Reshaping an antibody against a PAS domain protein

The target was a PAS domain-containing protein from Gammaproteobacteria: MLFGRKSRAVESAAKDEDLAWRLDAIGQNVATIRFTPDGQILSANPLFLAAVGYSADELVGKHHRIFCDEDYQASAAYVRFWKELASGTPQRGVFKRLRRDGTPVWLEATYFPVKNAEGAVVEVQKIAA

The starting binder was an antibody Fv, with heavy (HC) and light (LC) chain variable domains: VH: DVQLQESGPSLVKPSQTLSLTCSVTGDSLSSRKLSWIRKFPGNRLEYMGFVNYNGGTNYNPSLKSRISITRDTSKNQYYLDLNSVTTEDTATYYCANGSLDYWGQGTLVTVSA VL: DIVLTQSPATLSVTPGNSVSLSCRASQSIIKALHWYQQKSHESPRLLIKYADQLESGIPSRFSGSGSGTDFTLSINSVETEDFGMYFCQQDFDSHRTFGGGTKLEIK

Predicted starting complex, target first:
């Protein structure tokens, strides 16, 4: 029983390390940012920060709308964008976003909901090129 | 309802600084961009630059050495300074919001000796 | 700089006829192309944003199309108040530029 417990613990730890290595490789090669289901920024990796010209401290606790033109953030389309994400519908396209200095950046990106075991959306992951 | 209005001198001598003010009423632009655009004789439009909500600026590369766009959020006013003007700077000058859907009336500035 | 080339420079039309105005970009700007009208002694008025989105309050006889490098403004059944200058403008990159304009005049 002790060797079986160590063996299962060693296999679980190895699987966890493999997942960590794969996630690290993705994070080093694509711009990523995470949100709450209603669009509050949870974290962003260095590639995303460089693309938008913000520091991490400036983003955490802010809403995704800071990356959007003012007329778009006030639009019904923007409300629907987050409503669909929160309900489990991915969003894909080429998006106009604003850097910190107000200049545009065009991001080919996918936003996809992250669901818990009960199927509820608990966050939104964005990957961008 | 946003209104923008340019004001300043209509005549400036060569080598002097052209200084204009944009006054904004009806809505606050303190959280928004403000742009300057000019229209030359012959109907050519040129985007000059903007000042962002945080005071940061972005300028047309051809003007970058001569232009300054600033703001006074307490007065809801925005300023254009263009240094070392020549007769080629004669134009109608407009201020506009960041999305360029609200424009001032424009003010003609002539650069002449 | 992204150069926008508008054609024709002048377009003469009898009211009631339809016209198309062309704007060509020197590189792909996706749909970051906007159309303005400027009548004599007036400020520019936004007509179409992002190639094909009609601005609120603009008559439905105006429409836009295109993406990438080739863009068109169409006016169905031109009315007398439509005569004036038309400009395209891009905001794809950090430096915005305008086209040279098309003058729409009565034939």
């Amino acid at each position: 029983m002790l060797f079986g417990r160590k063996s299962r613990a060693v296999e679980s730890a190895a699987k966890d390390e493999d997942l960590a290595w794969r996630l690290d490789a993705i994070g080093q090669n694509v711009a990523t940012i995470r949100f709450t289901p209603d669009g509050q920024i949870l974290s962003a990796n260095p590639l995303f920060l460089a693309a938008v010209g913000y520091s991490a401290d400036e983003l955490v606790g802010k809403h995704h709308r800071i990356f959007c033109d003012e007329d778009y953030q006030a639009s019904a389309a923007y409300v629907r964008f987050w409503k669909e994400l929160a309900s489990g519908t991915p969003q894909r396209g080429v998006f106009k976003r604003l850097r910190r200095d107000g200049t545009p950046v065009w991001l080919e990106a996918t936003y996809f909901p992250v669901k818990n075991a009960e199927g509820a959306v608990v966050e939104v992951q964005k990957i961008a090129a | 309802d946003v209104q923008l209005q340019e004001s300043g001198p209509s005549l400036v001598k060569p080598s002097q600084t052209l200084s204009l003010t944009c006054s904004v009423t009806g809505d606050s632009l303190s959280s928004r961009k403000l742009s300057w655009i000019r229209k030359f004789p012959g109907n050519r439009l040129e985007y000059m630059g903007f000042v962002n909500y945080n005071g940061g600026t972005n300028y047309n590369p051809s003007l970058k050495s001569r232009i300054s766009i600033t703001r006074d959020t307490s007065k809801n006013q925005y300023y254009l300074d263009l240094n070392s003007v020549t007769t080629e700077d004669t134009a109608t000058y407009y201020c506009a919001n960041g999305s360029l859907d609200y424009w001032g009336q424009g003010t003609l500035v002539t650069v002449s000796a | 700089d992204i150069v926008l080339t508008q054609s024709p420079a002048t377009l003469s039309v009898t009211p009631g006829n339809s016209v198309s105005l062309s704007c060509r970009a020197s590189q792909s700007i996706i749909k970051a192309l906007h159309w303005y009208q400027q009548k004599s002694h007036e400020s520019p008025r936004l007509l179409i944003k992002y190639a094909d989105q009609l601005e609120s309050g603009i008559p439905s006889r105006f429409s836009g199309s295109g993406s990438g490098t080739d863009f068109t403004l169409s006016i169905n059944s031109v009315e007398t108040e439509d005569f004036g200058m038309y400009f395209c403008q891009q905001d794809f990159d950090s430096h915005r530029t305008f086209g040279g304009g098309t003058k729409l005049e009565i034939k």

The site included an acidic stretch of the target, D69, E70 and D71, and the segment from K96 to W106, where two strands flank a loop carrying R100 and D101. Numbering is sequential along each chain. All structures and binding effects were computed, and none was tested experimentally. Each mutant was made from, and compared with, the best design so far, called the working design.

The first mutant was LC Y50W. This CDR-L2 tyrosine hydrogen-bonded to target D69 and K96 and lay against K96. Once the substitution was made, the predicted interaction was severely undermined. No reliable binding arrangement emerged. Tryptophan is bulkier and lacks the hydroxyl, so it probably could not fit between these polar partners.

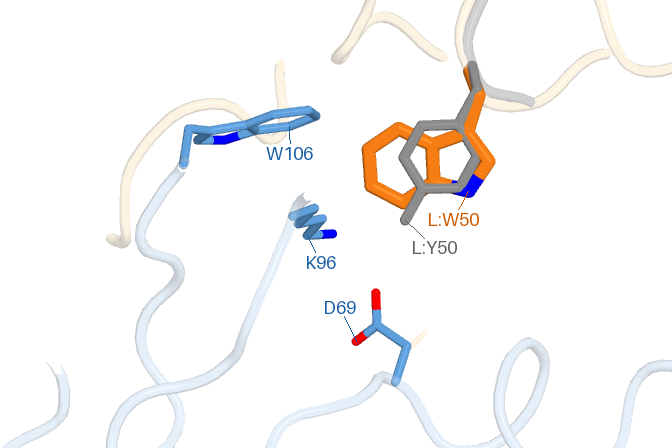
LC Y50W overlaid on the earlier pose near target D69, K96 and W106, with the old side chain gray, the new one orange and the target blue. Throughout, dashed lines are the polar contacts of just the one model drawn; some don't hold up in repeat predictions, and the text doesn't count them.

HC G56I changed a CDR-H2 glycine with no lasting target contact. The modeled complex was likely tighter than with the working design, and the substitution was kept. Isoleucine rested on target R100 and D101, while HC N52 gained packing on target D101 and HC N58 left target T103. The added side chain probably covered loop surface that glycine could not reach.

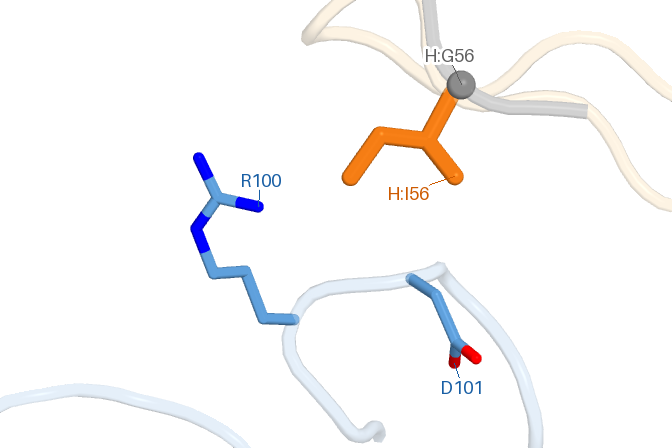
HC G56I beside target R100 and D101.

HC K33R replaced a CDR-H1 lysine that touched target G102 and hydrogen-bonded to its backbone. For this binder, the predicted association was favored, and it became the working design. Arginine kept those contacts, reached target L98, and added a salt bridge and a backbone hydrogen bond to target E70. HC S99 also gained hydrogen bonds to target E70 and D71. Arginine's broad, charged head apparently helped link the two parts of the site.

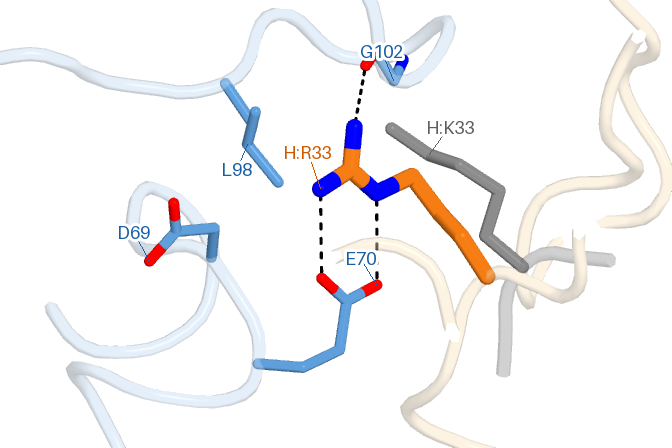
HC K33R with target D69, E70, L98 and G102.

Next came HC N54Q+S99R with LC D93M. HC N54 hydrogen-bonded to the target R100 backbone, HC S99 in CDR-H3 made a web of hydrogen bonds with target E70 and D71, and LC D93 grazed target P104. With these substitutions, the binder was predicted to grip the target far worse. HC R99 formed a salt bridge with target D71, but the hydrogen bonds from HC 54 and 99 disappeared, and LC M93 stayed marginal. One charge pair may have been poor payment for that network.

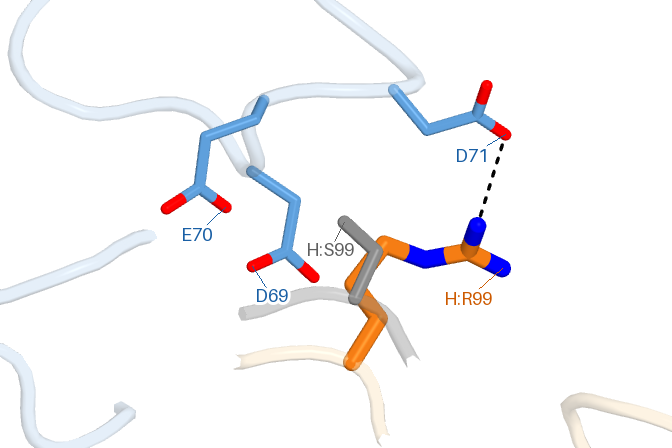
HC S99R near target D69, E70 and D71.

LC A32M lengthened a CDR-L1 residue that sat against target W106. Once it was made, the computed interaction was weakened. Methionine still touched the tryptophan, but LC Y50 lost its packing on target K96 and W106. Despite new polar contacts elsewhere, the larger side chain probably crowded an important neighbor.

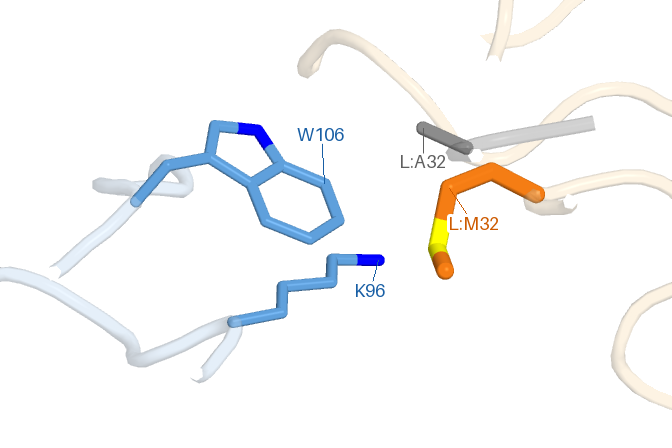
LC A32M beside target K96 and W106.

LC K31P altered the adjacent residue, which had no stable contact with the target. The modeled complex was likely no different in strength, so the working design stood. Proline made no contact either, and the loop seemed to tolerate its rigidity.

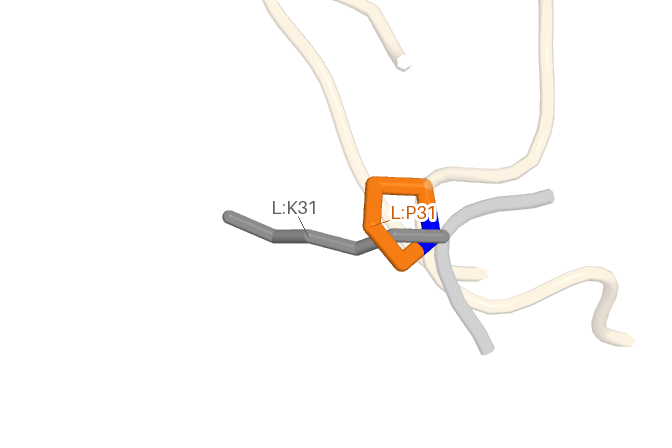
LC K31P, with no target residue close enough to show.

HC N52T+Y53K+S99G changed three hydrogen-bonding residues: HC N52 bound the target R100 backbone, HC Y53 bound target Y54, and HC S99 bound target E70 and D71. For this binder, the predicted association was strongly disfavored. The threonine only brushed the target loop, the lysine and glycine held nothing, and HC N54 also let go of target R100. New salt bridges from HC R32 and R33 apparently could not offset the combined losses.

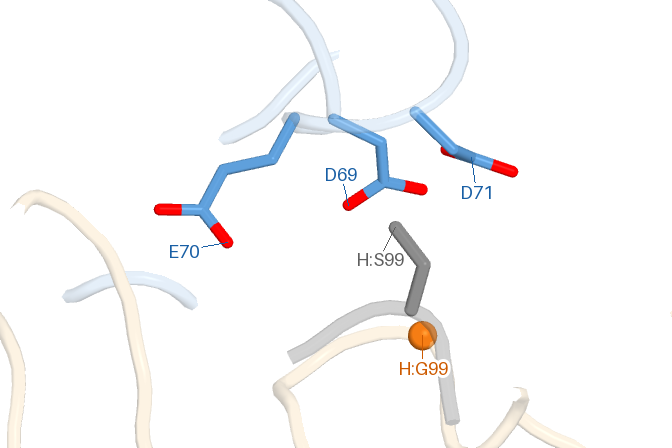
HC S99G near target D69, E70 and D71.

HC N52S+S99T+D101S revisited two of those positions and removed a CDR-H3 aspartate that lay close to the like-charged target D71. With this set, the binder was expected to grip the target worse. HC T99 packed on target D69 and D71, and both it and HC S101 hydrogen-bonded to D71. However, HC S52 fell short of target R100, and LC K49 lost a salt bridge to target D71. These losses may have outweighed the relief of repulsion.

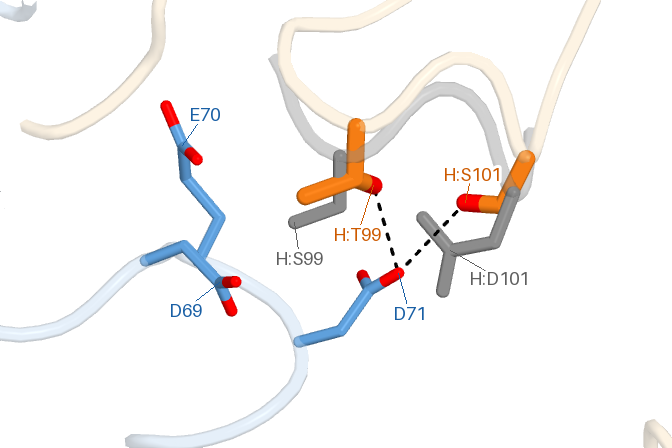
HC S99T+D101S with target D69, E70 and D71.

LC E55H replaced a CDR-L2 glutamate that stood clear of the target. Once it was made, the predicted interaction was essentially preserved, and the mutant was not adopted. Histidine also stayed clear, and a salt bridge appearing between HC R33 and target D69 brought no evident benefit.

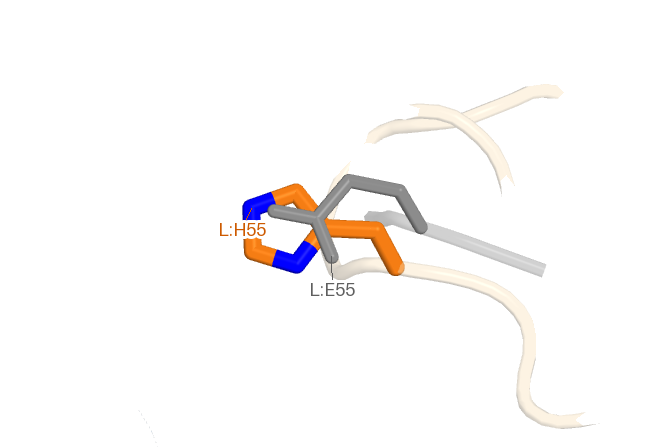
LC E55H, with no target residue within drawing range.

HC R33F exchanged the arginine spanning target E70, L98 and G102 for an aromatic ring. The modeled complex was likely far looser, and no dependable docking position was found. Phenylalanine can supply neither a salt bridge nor a side-chain hydrogen bond, which suggests that packing alone was insufficient here.

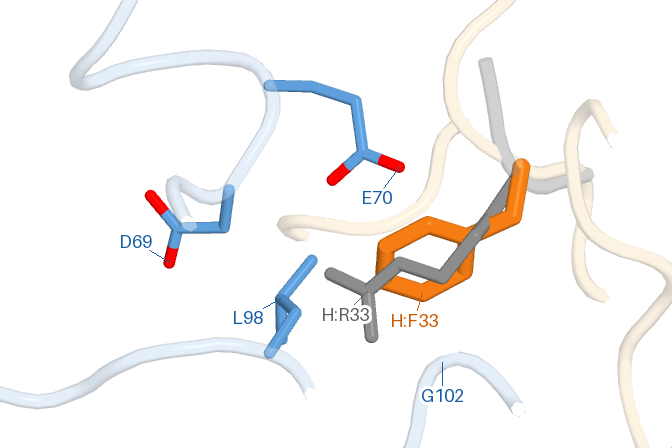
HC R33F superimposed on the earlier pose, near target D69, E70, L98 and G102.

HC F50Y added a hydroxyl to a CDR-H2 ring resting on target G102. For this binder, the predicted association was on par with the working design, which was retained. Tyrosine hydrogen-bonded to the backbone of target D101, G102 and T103. Such bonds often just replace bonds to water, which may explain the lack of gain.

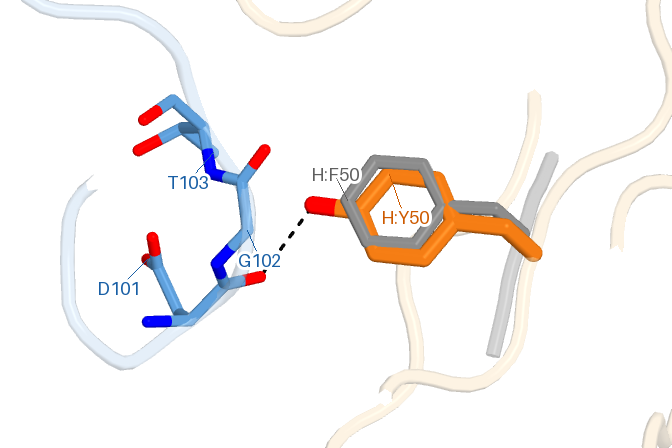
HC F50Y against target D101, G102 and T103.

HC N54F+S99T+D101S paired the earlier CDR-H3 substitutions, both facing target D71, with replacement of the asparagine bonded to the target R100 backbone. With these, the binder was predicted to grip the target better, and all three were carried forward. HC F54 lay against target Y54 and R100, while HC T99 and S101 again hydrogen-bonded to target D71. Since the same pair had fared worse alongside HC N52S, the difference pointed to keeping HC N52, adding the aromatic ring, or both.

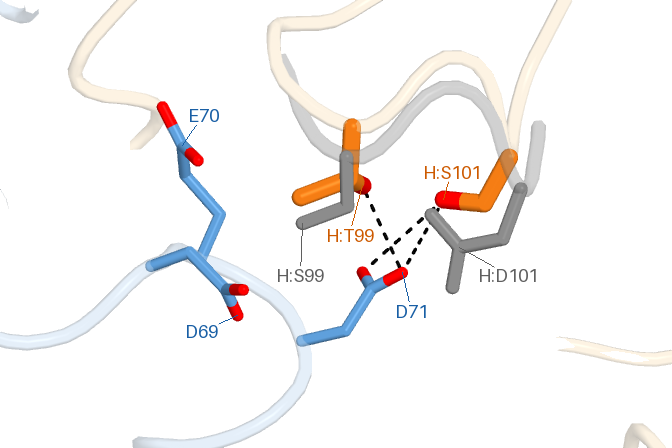
HC S99T+D101S facing target D69, E70 and D71.

In HC S31N+R33I+N97R, the serine had skimmed target E70, the arginine had linked target E70 to L98 and G102, and the asparagine had skimmed target D71. Once these were replaced, the computed interaction was undermined. HC R97 took over a salt bridge to target E70, but HC I33 hardly reached target L98 and G102, and HC N31 made no contact. Supplying the charge from elsewhere apparently did not restore the link across the site.

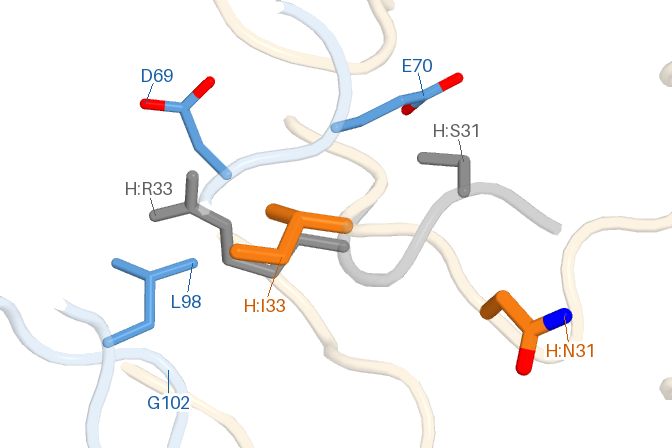
HC S31N+R33I near target D69, E70, L98 and G102.

LC H95V changed a CDR-L3 histidine with no persistent target contact. The modeled complex was likely about as tight as before, and the substitution was not kept. Valine was equally uninvolved, consistent with a position outside the interface.

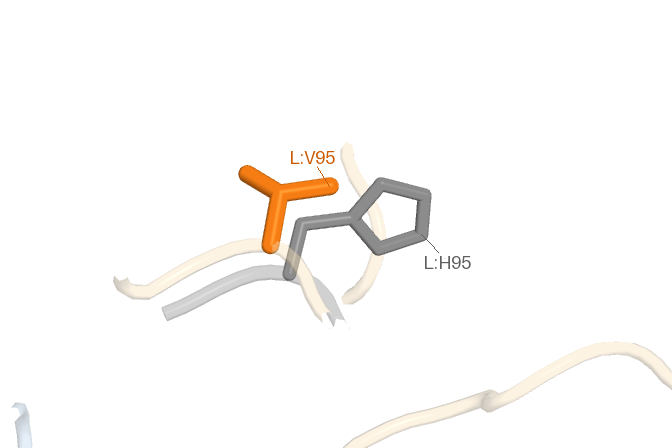
LC H95V, with no target residue near enough to appear.

HC N52D+N58L+T99Q altered the asparagine bonded to target R100, another at the edge of target T103, and the threonine against target D69 and D71. For this binder, the predicted association was heavily disfavored. The antibody shifted position, HC D52 and Q99 lost their predecessors' hydrogen bonds, and HC L58 merely grazed target D101. HC R33 also lost its salt bridge and its hold on target L98 and G102. An acid near target D101 or the longer residue at HC 99 could have driven the shift.

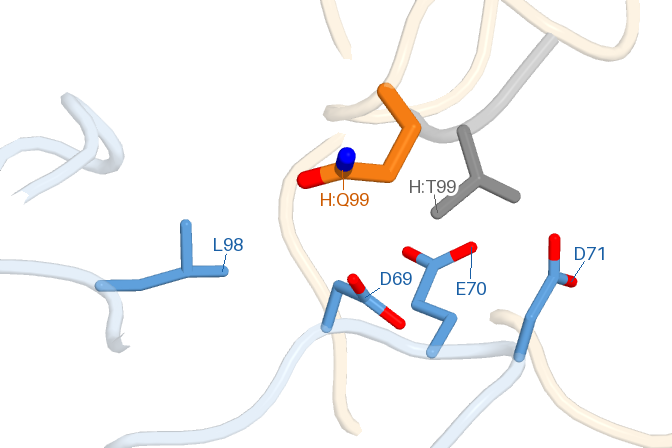
HC T99Q with target D69, E70, D71 and L98.

LC K49Y+D91E+F92M changed a framework lysine bordering target D71 and two CDR-L3 residues, the aspartate paired with target K96 and the phenylalanine on target W106. With them, the binder was predicted to grip the target less well. LC Y49 made no contact, but LC E91 kept the salt bridge, and LC M92 kept both the packing and a backbone hydrogen bond. The contacts did not clearly explain the decline.

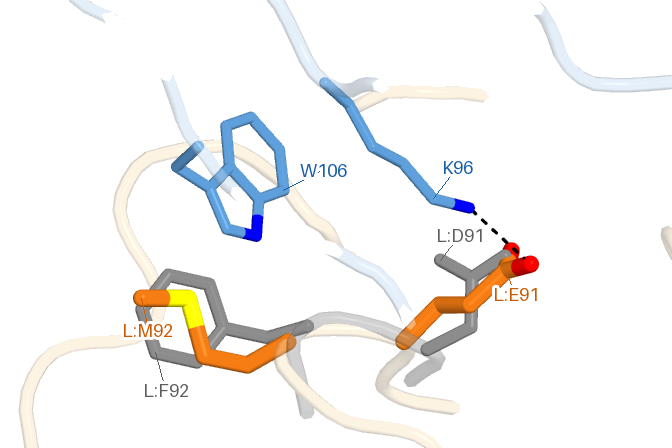
LC D91E+F92M beside target K96 and W106.

HC Y53Q+S101I was combined with LC Q53E. Neither residue 53 held the target at this stage, whereas HC S101 hydrogen-bonded to target D71. Once these were made, the predicted interaction was strengthened, and the mutant became the working design. HC I101 packed on target D71, LC K49 regained its salt bridge there, and HC I56 settled against target R100, although HC T99 lost its hydrogen bond. Both new residues at 53 stayed out of contact. Closer packing around target D71 was a plausible cause, but no substitution was tested alone.

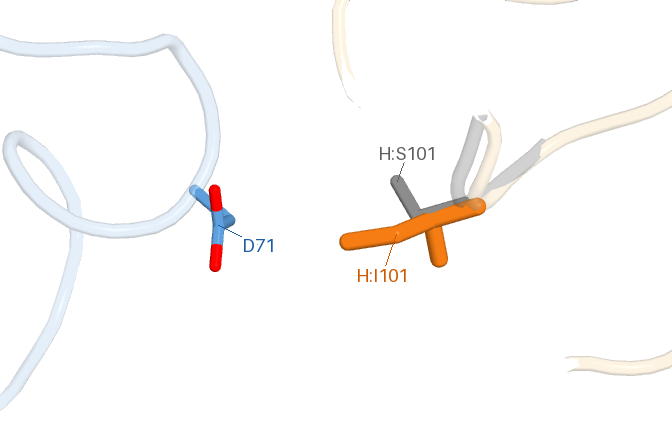
HC S101I against target D71.

That mutant was the best overall, with a confidently modeled interface and far better predicted binding than the start. It carried HC K33R+Y53Q+N54F+G56I+S99T+D101I and LC Q53E: VH: DVQLQESGPSLVKPSQTLSLTCSVTGDSLSSRRLSWIRKFPGNRLEYMGFVNQFGITNYNPSLKSRISITRDTSKNQYYLDLNSVTTEDTATYYCANGTLIYWGQGTLVTVSA VL: DIVLTQSPATLSVTPGNSVSLSCRASQSIIKALHWYQQKSHESPRLLIKYADELESGIPSRFSGSGSGTDFTLSINSVETEDFGMYFCQQDFDSHRTFGGGTKLEIK

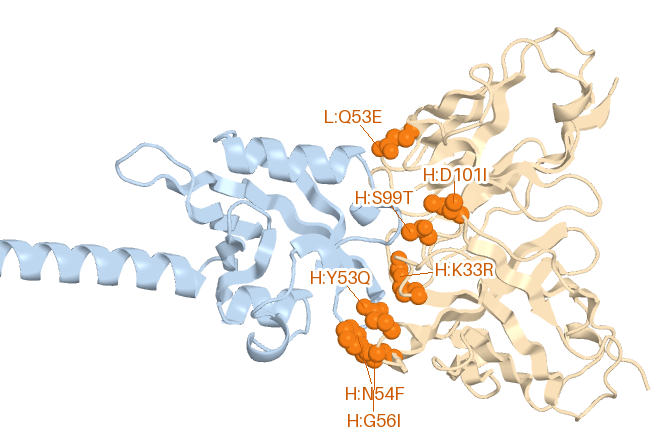
The whole final complex, with the target pale blue, the binder pale orange and side chains differing from the start as orange spheres.

Against this target, the predictions favor arginine at HC 33 to connect target E70 with L98 and G102, and isoleucine at HC 56 to cover the R100 and D101 loop. On the light chain, they favor keeping Y50 at target D69 and K96, and small A32 beside target W106. Evidence from combined substitutions also supports HC N52 for the target backbone, an aromatic at HC 54, compact serine or threonine at HC 99, and an uncharged residue at HC 101, together with LC K49 for target D71, LC D91 for K96 and LC F92 for W106.

The predictions argue against hydrophobic residues at HC 33, extra bulk at LC 32 or 50 and, more tentatively, glycine or long side chains at HC 99. They offer little reward for changing residues that stay out of contact, or for adding a salt bridge at the cost of well-placed hydrogen bonds.